# Side-chain edits to a minibinder against Fokinia RsfS

The starting design was a helical minibinder of 78 residues, modelled with its fourth helix lying across the ribosomal silencing factor RsfS from Fokinia. All structures and binding outcomes here were computed, and experiments might show something different.

Target sequence: MQNMYDVVCKPSIERLRQAKAYDICCYAIKDSIIAEYVIIAECTSTRHAISTANDILEYLKILGISSAMVEGIRSGEWILLDIGTVIMHIFTKESREYYSLEEFMTNSGAIIMQGEV

Starting binder sequence: MKILEIATPEELKELAEFIKQLYEIKKQPKTPETEKREQELLFKLKRKGKDIFRKAGVSPDFYFWLIMYLESLVKYEQ

In silico complex, binder last:
Amino acid sequence: MQNMYDVVCKPSIERLRQAKAYDICCYAIKDSIIAEYVIIAECTSTRHAISTANDILEYLKILGISSAMVEGIRSGEWILLDIGTVIMHIFTKESREYYSLEEFMTNSGAIIMQGEV
Amino acid sequence: MKILEIATPEELKELAEFIKQLYEIKKQPKTPETEKREQELLFKLKRKGKDIFRKAGVSPDFYFWLIMYLESLVKYEQ
């Protein structure tokens, strides 16, 4: 694998867009052991977030990643998909505002790679 | 940060130790052996982090937040 941004992040962002998720952002985290890239996306409802997460999981299987770790999918308020070097967070609007994860990441030195406001 | 109040000092020390070991592995050449060890340690780190929050009855997604916070501290201590 040459570049996780091009191989995983860009296609995943396109799949998120196709699923009608919005405000999709990708961040790079320098020298991180937990993730090289973090994708954050917003959905209109918990049902929408769950459906979107499942679509991404199917896509990850096509990429050969069938053992992705998943958290929060039953509630759908904050879903985390962990594929090792890329971590994807899918939020409802209320949860995204409440947890303010992006503010925390940028204050910790994460650099935005691609933003869709 | 209230998420730090959920983990005990002993749990925080254990997570920080995993993080330190992972940074040591990242200094080594990437071989199949070092990559396997890295993945094993990452799995343990993430599982431990998630279990802390599961026990407390809150979202295990907070493991990401906690580990990001701890890794920033480990970097500055080195």

On helix 4, binder Phe64, Trp65 and Met68 met a largely hydrophobic target surface that included Ile34, Leu101 and Phe104, while binder Asp61 and Phe62 rested against target Trp78. Helix 2 covered Ile33 in a target loop, and helix 3 formed salt bridges with target Glu71 and Asp82. Each candidate was made from, and compared with, the best design so far, called the incumbent.

## 1. F62L

The F62L variant was predicted to be severely impaired in binding. Leucine still touched target Trp78 and Tyr99, but binder Trp65 lost target Tyr99, and binder Tyr63 lost target Ile34. In this background, the ring may have helped to seat its neighbours on helix 4. Phe62 was retained.

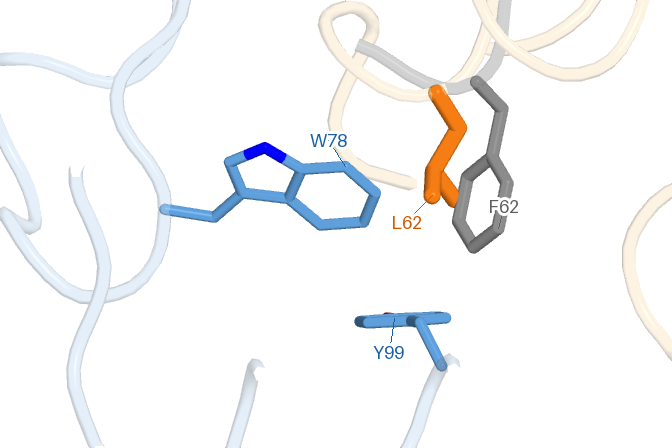
F62L beside target Trp78 and Tyr99, with the old side chain in gray, the new one in orange and target residues in blue. Here and below, any dashes link polar atoms that lie close in one sampled model; some don't hold up in repeat predictions, and the text doesn't count them.

## 2. S59P and P60V

The binder with S59P and P60V was a stronger predicted hit than the incumbent. In the loop before helix 4, Pro59 packed against target Trp78, which serine had only grazed. Val60 kept the contact with target Glu71, while binder Asp61 lost its close like-charge approach to that residue and binder Arg54 lost its salt bridge. Better packing or reduced repulsion may have helped, although neither edit was tested alone. Both were carried forward.

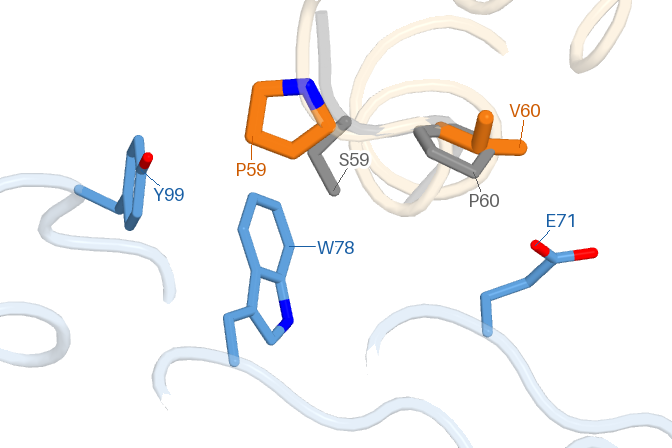
S59P and P60V with target Glu71, Trp78 and Tyr99.

## 3. F64L

The edit F64L brought a steep decline in predicted binding. Phe64 had nestled among target Ile34, Ala35, Val38, Ile87 and His89, whereas the leucine variant could not be placed reliably. The smaller side chain probably filled this pocket poorly, and the edit was dropped.

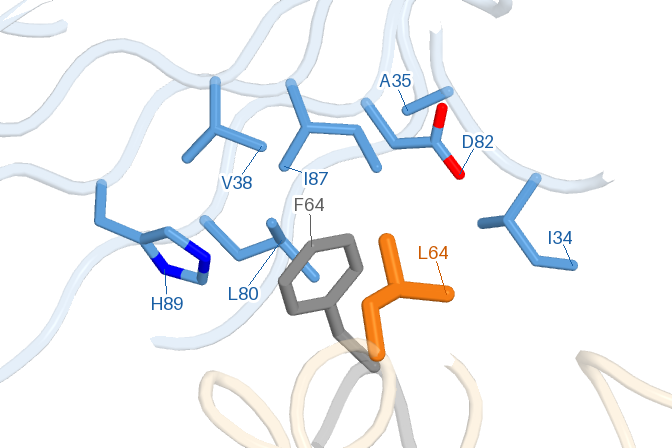
F64L among target Ile34, Ala35, Val38, Ile87 and His89.

## 4. Y63V

With Y63V, the complex was expected to form far less readily. Tyr63 had lain against target Ile34 and Leu80 and hydrogen-bonded to target Asp82. Valine made no lasting contact, and nearby helix 4 residues also lost packing. It was probably too short, and its branching is poorly suited to a helix. Tyr63 stayed.

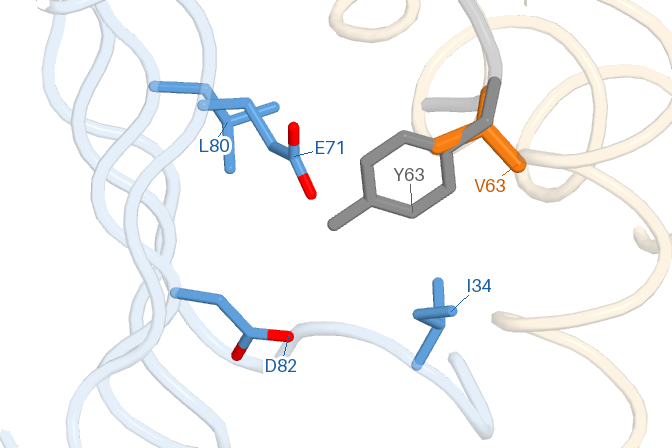
Y63V with target Ile34, Leu80 and Asp82.

## 5. K50Y and E71H

In modelled binding, the variant with K50Y and E71H was greatly impaired. On helix 3, Tyr50 traded a salt bridge with target Glu71 for broader packing and a hydrogen bond to target Asp82. On helix 4, binder His71 lost the glutamate's hydrogen bonds to target Ser32 and the Ile33 backbone, and merely brushed target Ser108. The whole binder shifted, suggesting that the lost polar contacts had helped to position it. The effects could not be separated, and neither edit was kept.

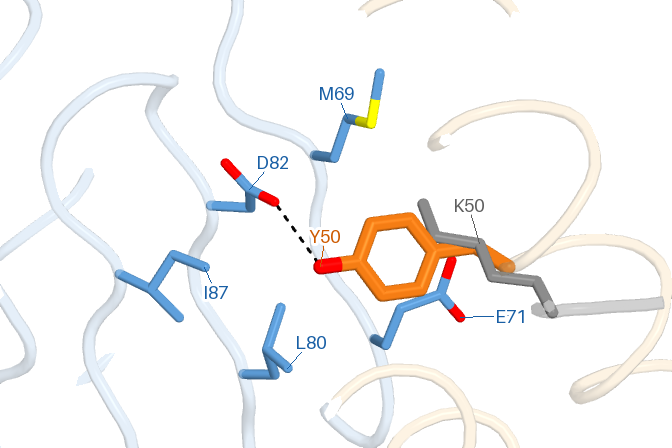
K50Y with target Met69, Glu71, Leu80 and Asp82.

## 6. D61L

The binder carrying D61L was a weaker predicted hit than the incumbent. Near the start of helix 4, leucine kept the aspartate's contacts with target Glu71, Trp78 and Leu80 and added Ile79. Its extra bulk may have cost more than the added hydrophobic contact supplied. The incumbent stood.

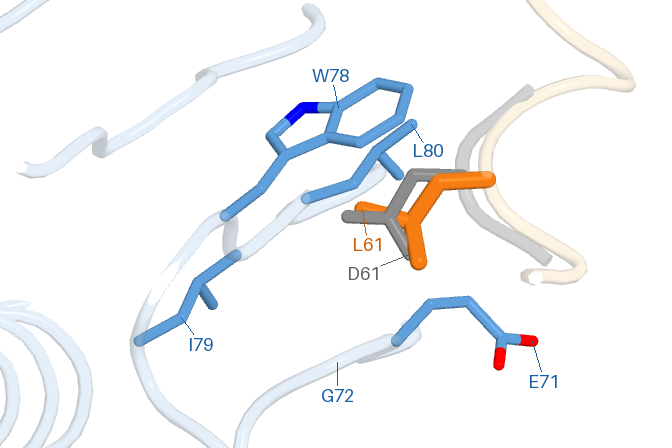
D61L with target Glu71, Trp78, Ile79 and Leu80.

## 7. F62Q

When F62Q was introduced, the computed outcome was a large decline in binding. Phe62 had packed against target Trp78 and Tyr99, but the variant gave no dependable arrangement of the complex. A polar amide was presumably a poor partner for these aromatic rings, and it was not adopted.

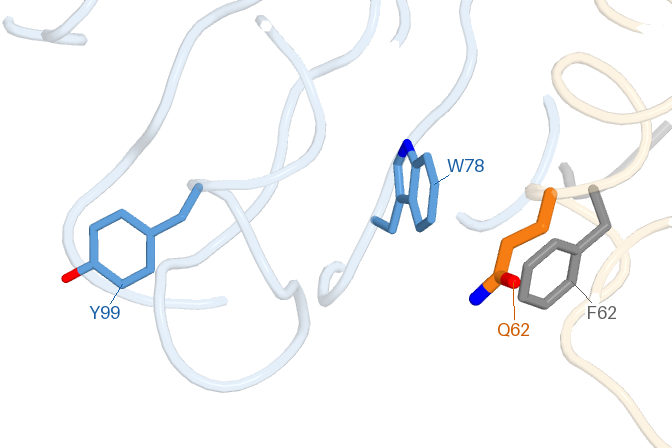
F62Q with target Trp78 and Tyr99.

## 8. D61W

After D61W, the complex was predicted to form much less readily. Tryptophan kept target Trp78 and Leu80 and reached Tyr99, but left target Glu71. Binder Phe62 also lost its contact with target Trp78, suggesting that the large indole crowded its neighbour. The edit was discarded.

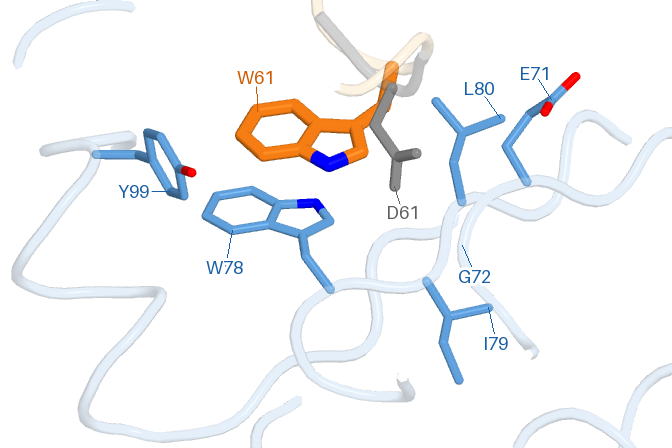
D61W with target Glu71, Trp78, Leu80 and Tyr99.

## 9. D61P

The D61P variant showed improved binding in the prediction. Proline kept the packing against target Glu71, Trp78 and Leu80, and binder Arg54 regained its salt bridge with target Glu71. Binder Glu71 gained a hydrogen bond to the target Ile34 backbone, although binder Tyr63 lost its bond to target Asp82. Proline probably suited the site because it is compact, places no charge beside the target glutamate, and fits the first turn of a helix. This candidate became the incumbent.

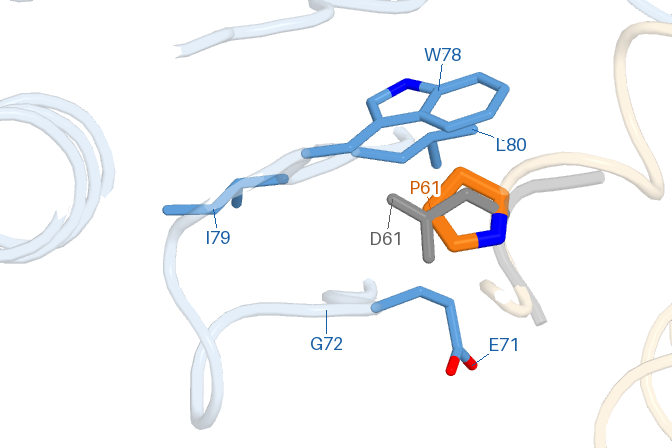
D61P with target Glu71, Trp78 and Leu80.

## 10. P61F

The binder with P61F was computed to be a far weaker hit than the incumbent. Phenylalanine touched target Trp78 and Leu80 but no longer Glu71, and binder Pro59 and Phe62 both lost target Trp78. As with tryptophan, a large ring here appeared to displace its neighbours. Pro61 was retained.

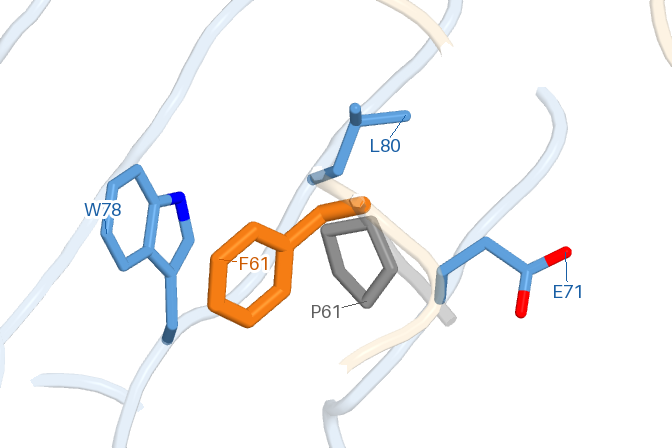
P61F with target Glu71, Trp78 and Leu80.

## 11. V60P and F62A

The edits V60P and F62A together caused a sharp decline in predicted binding. Pro60 still met target Glu71, but Ala62 kept only target Trp78 and lost Tyr99, while binder Pro59 came away from Trp78. Reduced cover of the aromatic pair was a plausible cause, though the resulting run of prolines may also have strained the backbone. Both edits were dropped.

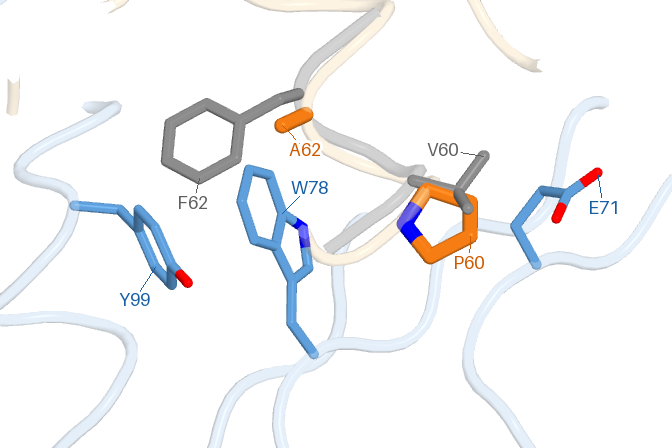
V60P and F62A with target Glu71, Trp78 and Tyr99.

## 12. Y63E and E71I

With Y63E and E71I, the complex was expected to assemble far less readily, and its geometry was uncertain. Binder Tyr63 had packed against target Leu80, and binder Glu71 had hydrogen-bonded to the target loop from Ser32 to Ile34. One edit put a charge at a hydrophobic contact, and the other removed the hydrogen-bonding group. Either could have been responsible, and neither was kept.

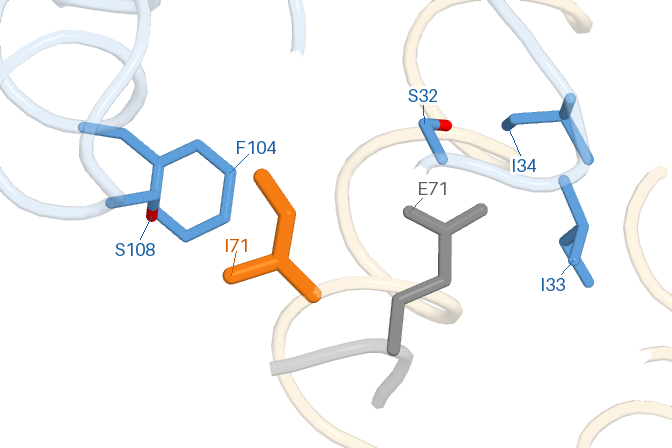
E71I, laid onto the earlier design's pose, with target Ser32, Ile33 and Ile34.

## 13. W65M

Predicted binding of the W65M variant was improved. Methionine kept the tryptophan's contacts with target Leu101 and Phe104 and exchanged target Tyr99 for Trp78. Binder Phe64 and Met68 both gained target Met105, although some other packing was lost. The slimmer, flexible side chain may have let helix 4 settle against the target's helical surface. The edit was carried forward.

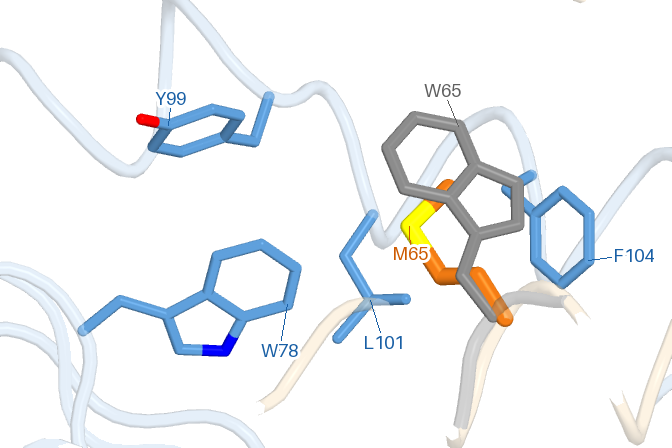
W65M with target Trp78, Tyr99, Leu101 and Phe104.

## 14. D51E

The binder with D51E was predicted to be a hit comparable to the incumbent. Neither acid at this helix 3 position made lasting contact with the target, consistent with the neutral result. Asp51 stayed.

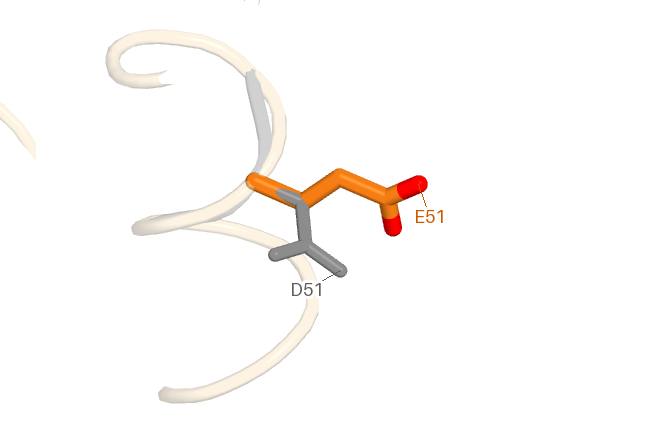
D51E, with no target residue close enough to be drawn.

## 15. F62L

The edit F62L, now made on the current incumbent, produced essentially no change in predicted binding. Leucine again kept target Trp78 and Tyr99, while binder Pro59 lost Trp78. The same edit had been very costly in the starting design, so the intervening edits apparently made the ring less necessary. Removal of binder Trp65, whose contacts had rearranged in candidate 1, was one possible reason. Phe62 was retained.

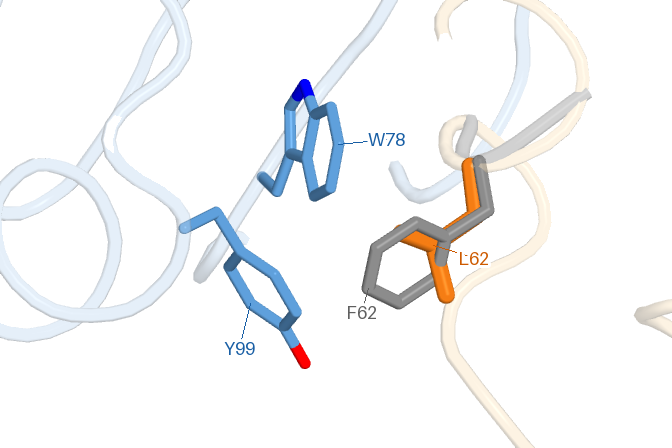
F62L with target Trp78 and Tyr99.

## 16. Y23L and S72A

With Y23L and S72A, the complex was expected to form about as readily as before. On helix 2, Leu23 kept the packing against target Ile33 but lost the hydrogen bond to the target Asp31 backbone, which therefore seemed dispensable. Binder position 72 had no persistent target contact as serine or alanine. The incumbent stood.

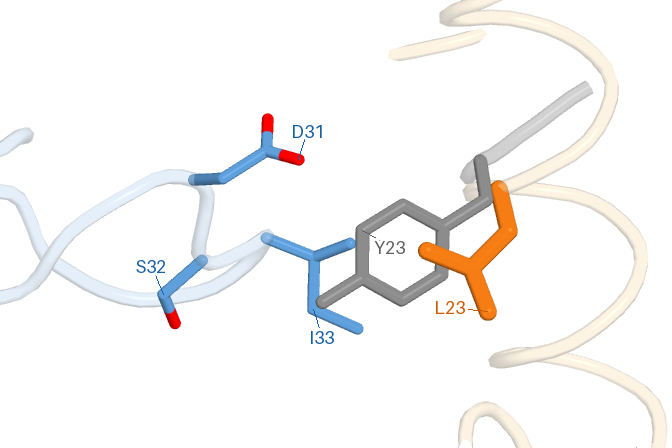
Y23L with target Asp31, Ser32 and Ile33.

## 17. L22I

Modelled binding of the L22I variant was effectively unchanged. Both isomers packed from helix 2 against target Ile33, and losses elsewhere, including the hydrogen bond from binder Tyr23, had no evident cost. Either aliphatic shape seemed adequate, and Leu22 stayed.

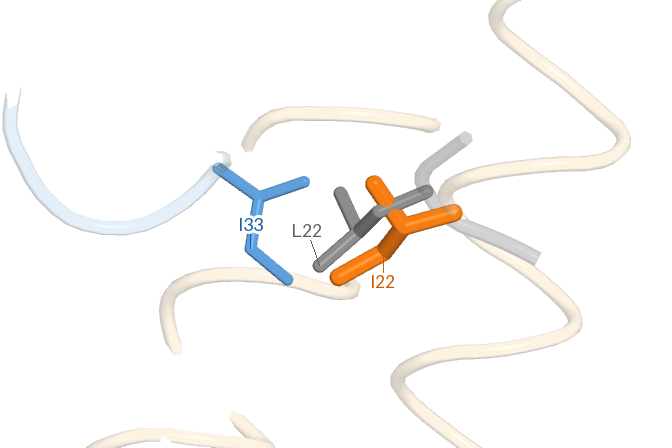
L22I with target Ile33.

## 18. G49A and Y69T

The binder carrying G49A and Y69T was computed to be a hit on a par with the incumbent. Position 49 on helix 3 engaged the target in neither form, and Thr69 only skimmed target Phe104, against which tyrosine had packed. That contact was probably peripheral. Neither edit was adopted.

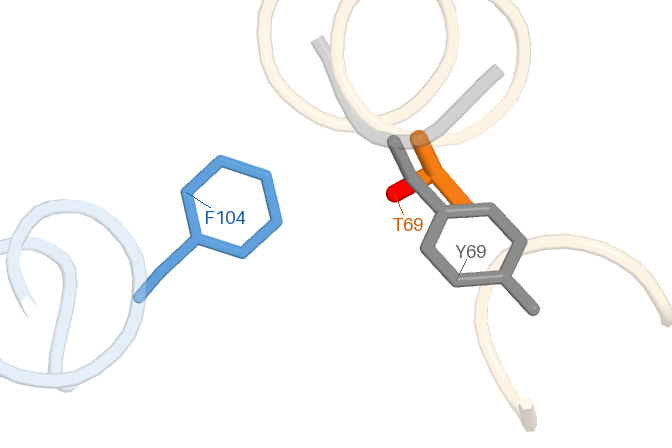
Y69T with target Phe104.

## 19. F62Y

The edit F62Y led to no appreciable change in predicted binding. Tyrosine preserved the ring's packing against target Trp78 and Tyr99, and its hydroxyl offered no apparent advantage. Binder Met68 lost target Ile34 without evident cost. Phe62 was kept.

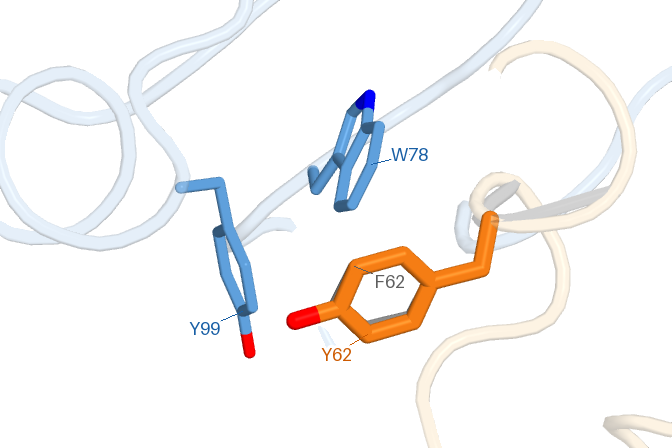
F62Y with target Trp78 and Tyr99.

## The resulting design and the target's preferences

The best design was candidate 13, which carried S59P, P60V, D61P and W65M. It was predicted to bind far better than the starting design, and its interface was modelled with confidence.

Final binder sequence: MKILEIATPEELKELAEFIKQLYEIKKQPKTPETEKREQELLFKLKRKGKDIFRKAGVPVPFYFMLIMYLESLVKYEQ

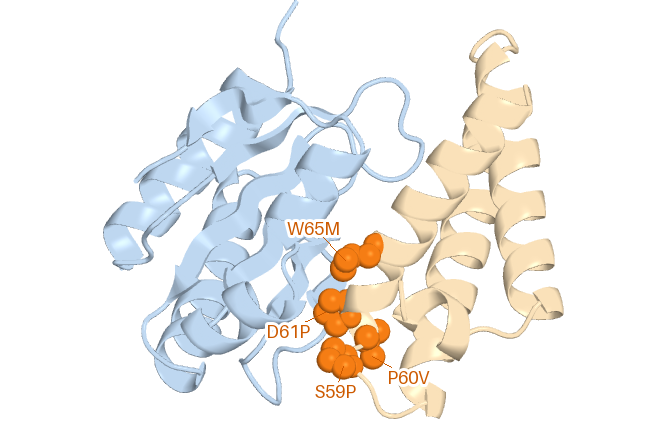
The whole final complex, with the target in pale blue, the binder in pale orange and side chains that differ from the start as orange spheres.

The predictions favored a hydrophobic face on binder helix 4. Phe64 filled the pocket around target Ile34, Val38, Ile87 and His89, Tyr63 covered target Ile34 and Leu80, and methionine was preferred to tryptophan at position 65. Binder position 62 called for a sizeable hydrophobic group against target Trp78 and Tyr99: phenylalanine or, in the final background, tyrosine or leucine. At the helix entrance, the favored arrangement was Pro59 with Val60, followed by a compact, uncharged Pro61.

Around this core, the best design kept binder Lys46, Lys50 and Arg54 opposite target Asp82 and Glu71, hydrophobic helix 2 residues over target Ile33, and binder Glu71 bonded to the target's Ser32 loop, although none of these charged residues was edited alone. The predictions argued against bulky side chains at binder position 61, glutamine at 62, and replacing the rings at 63 or 64 with smaller aliphatic groups.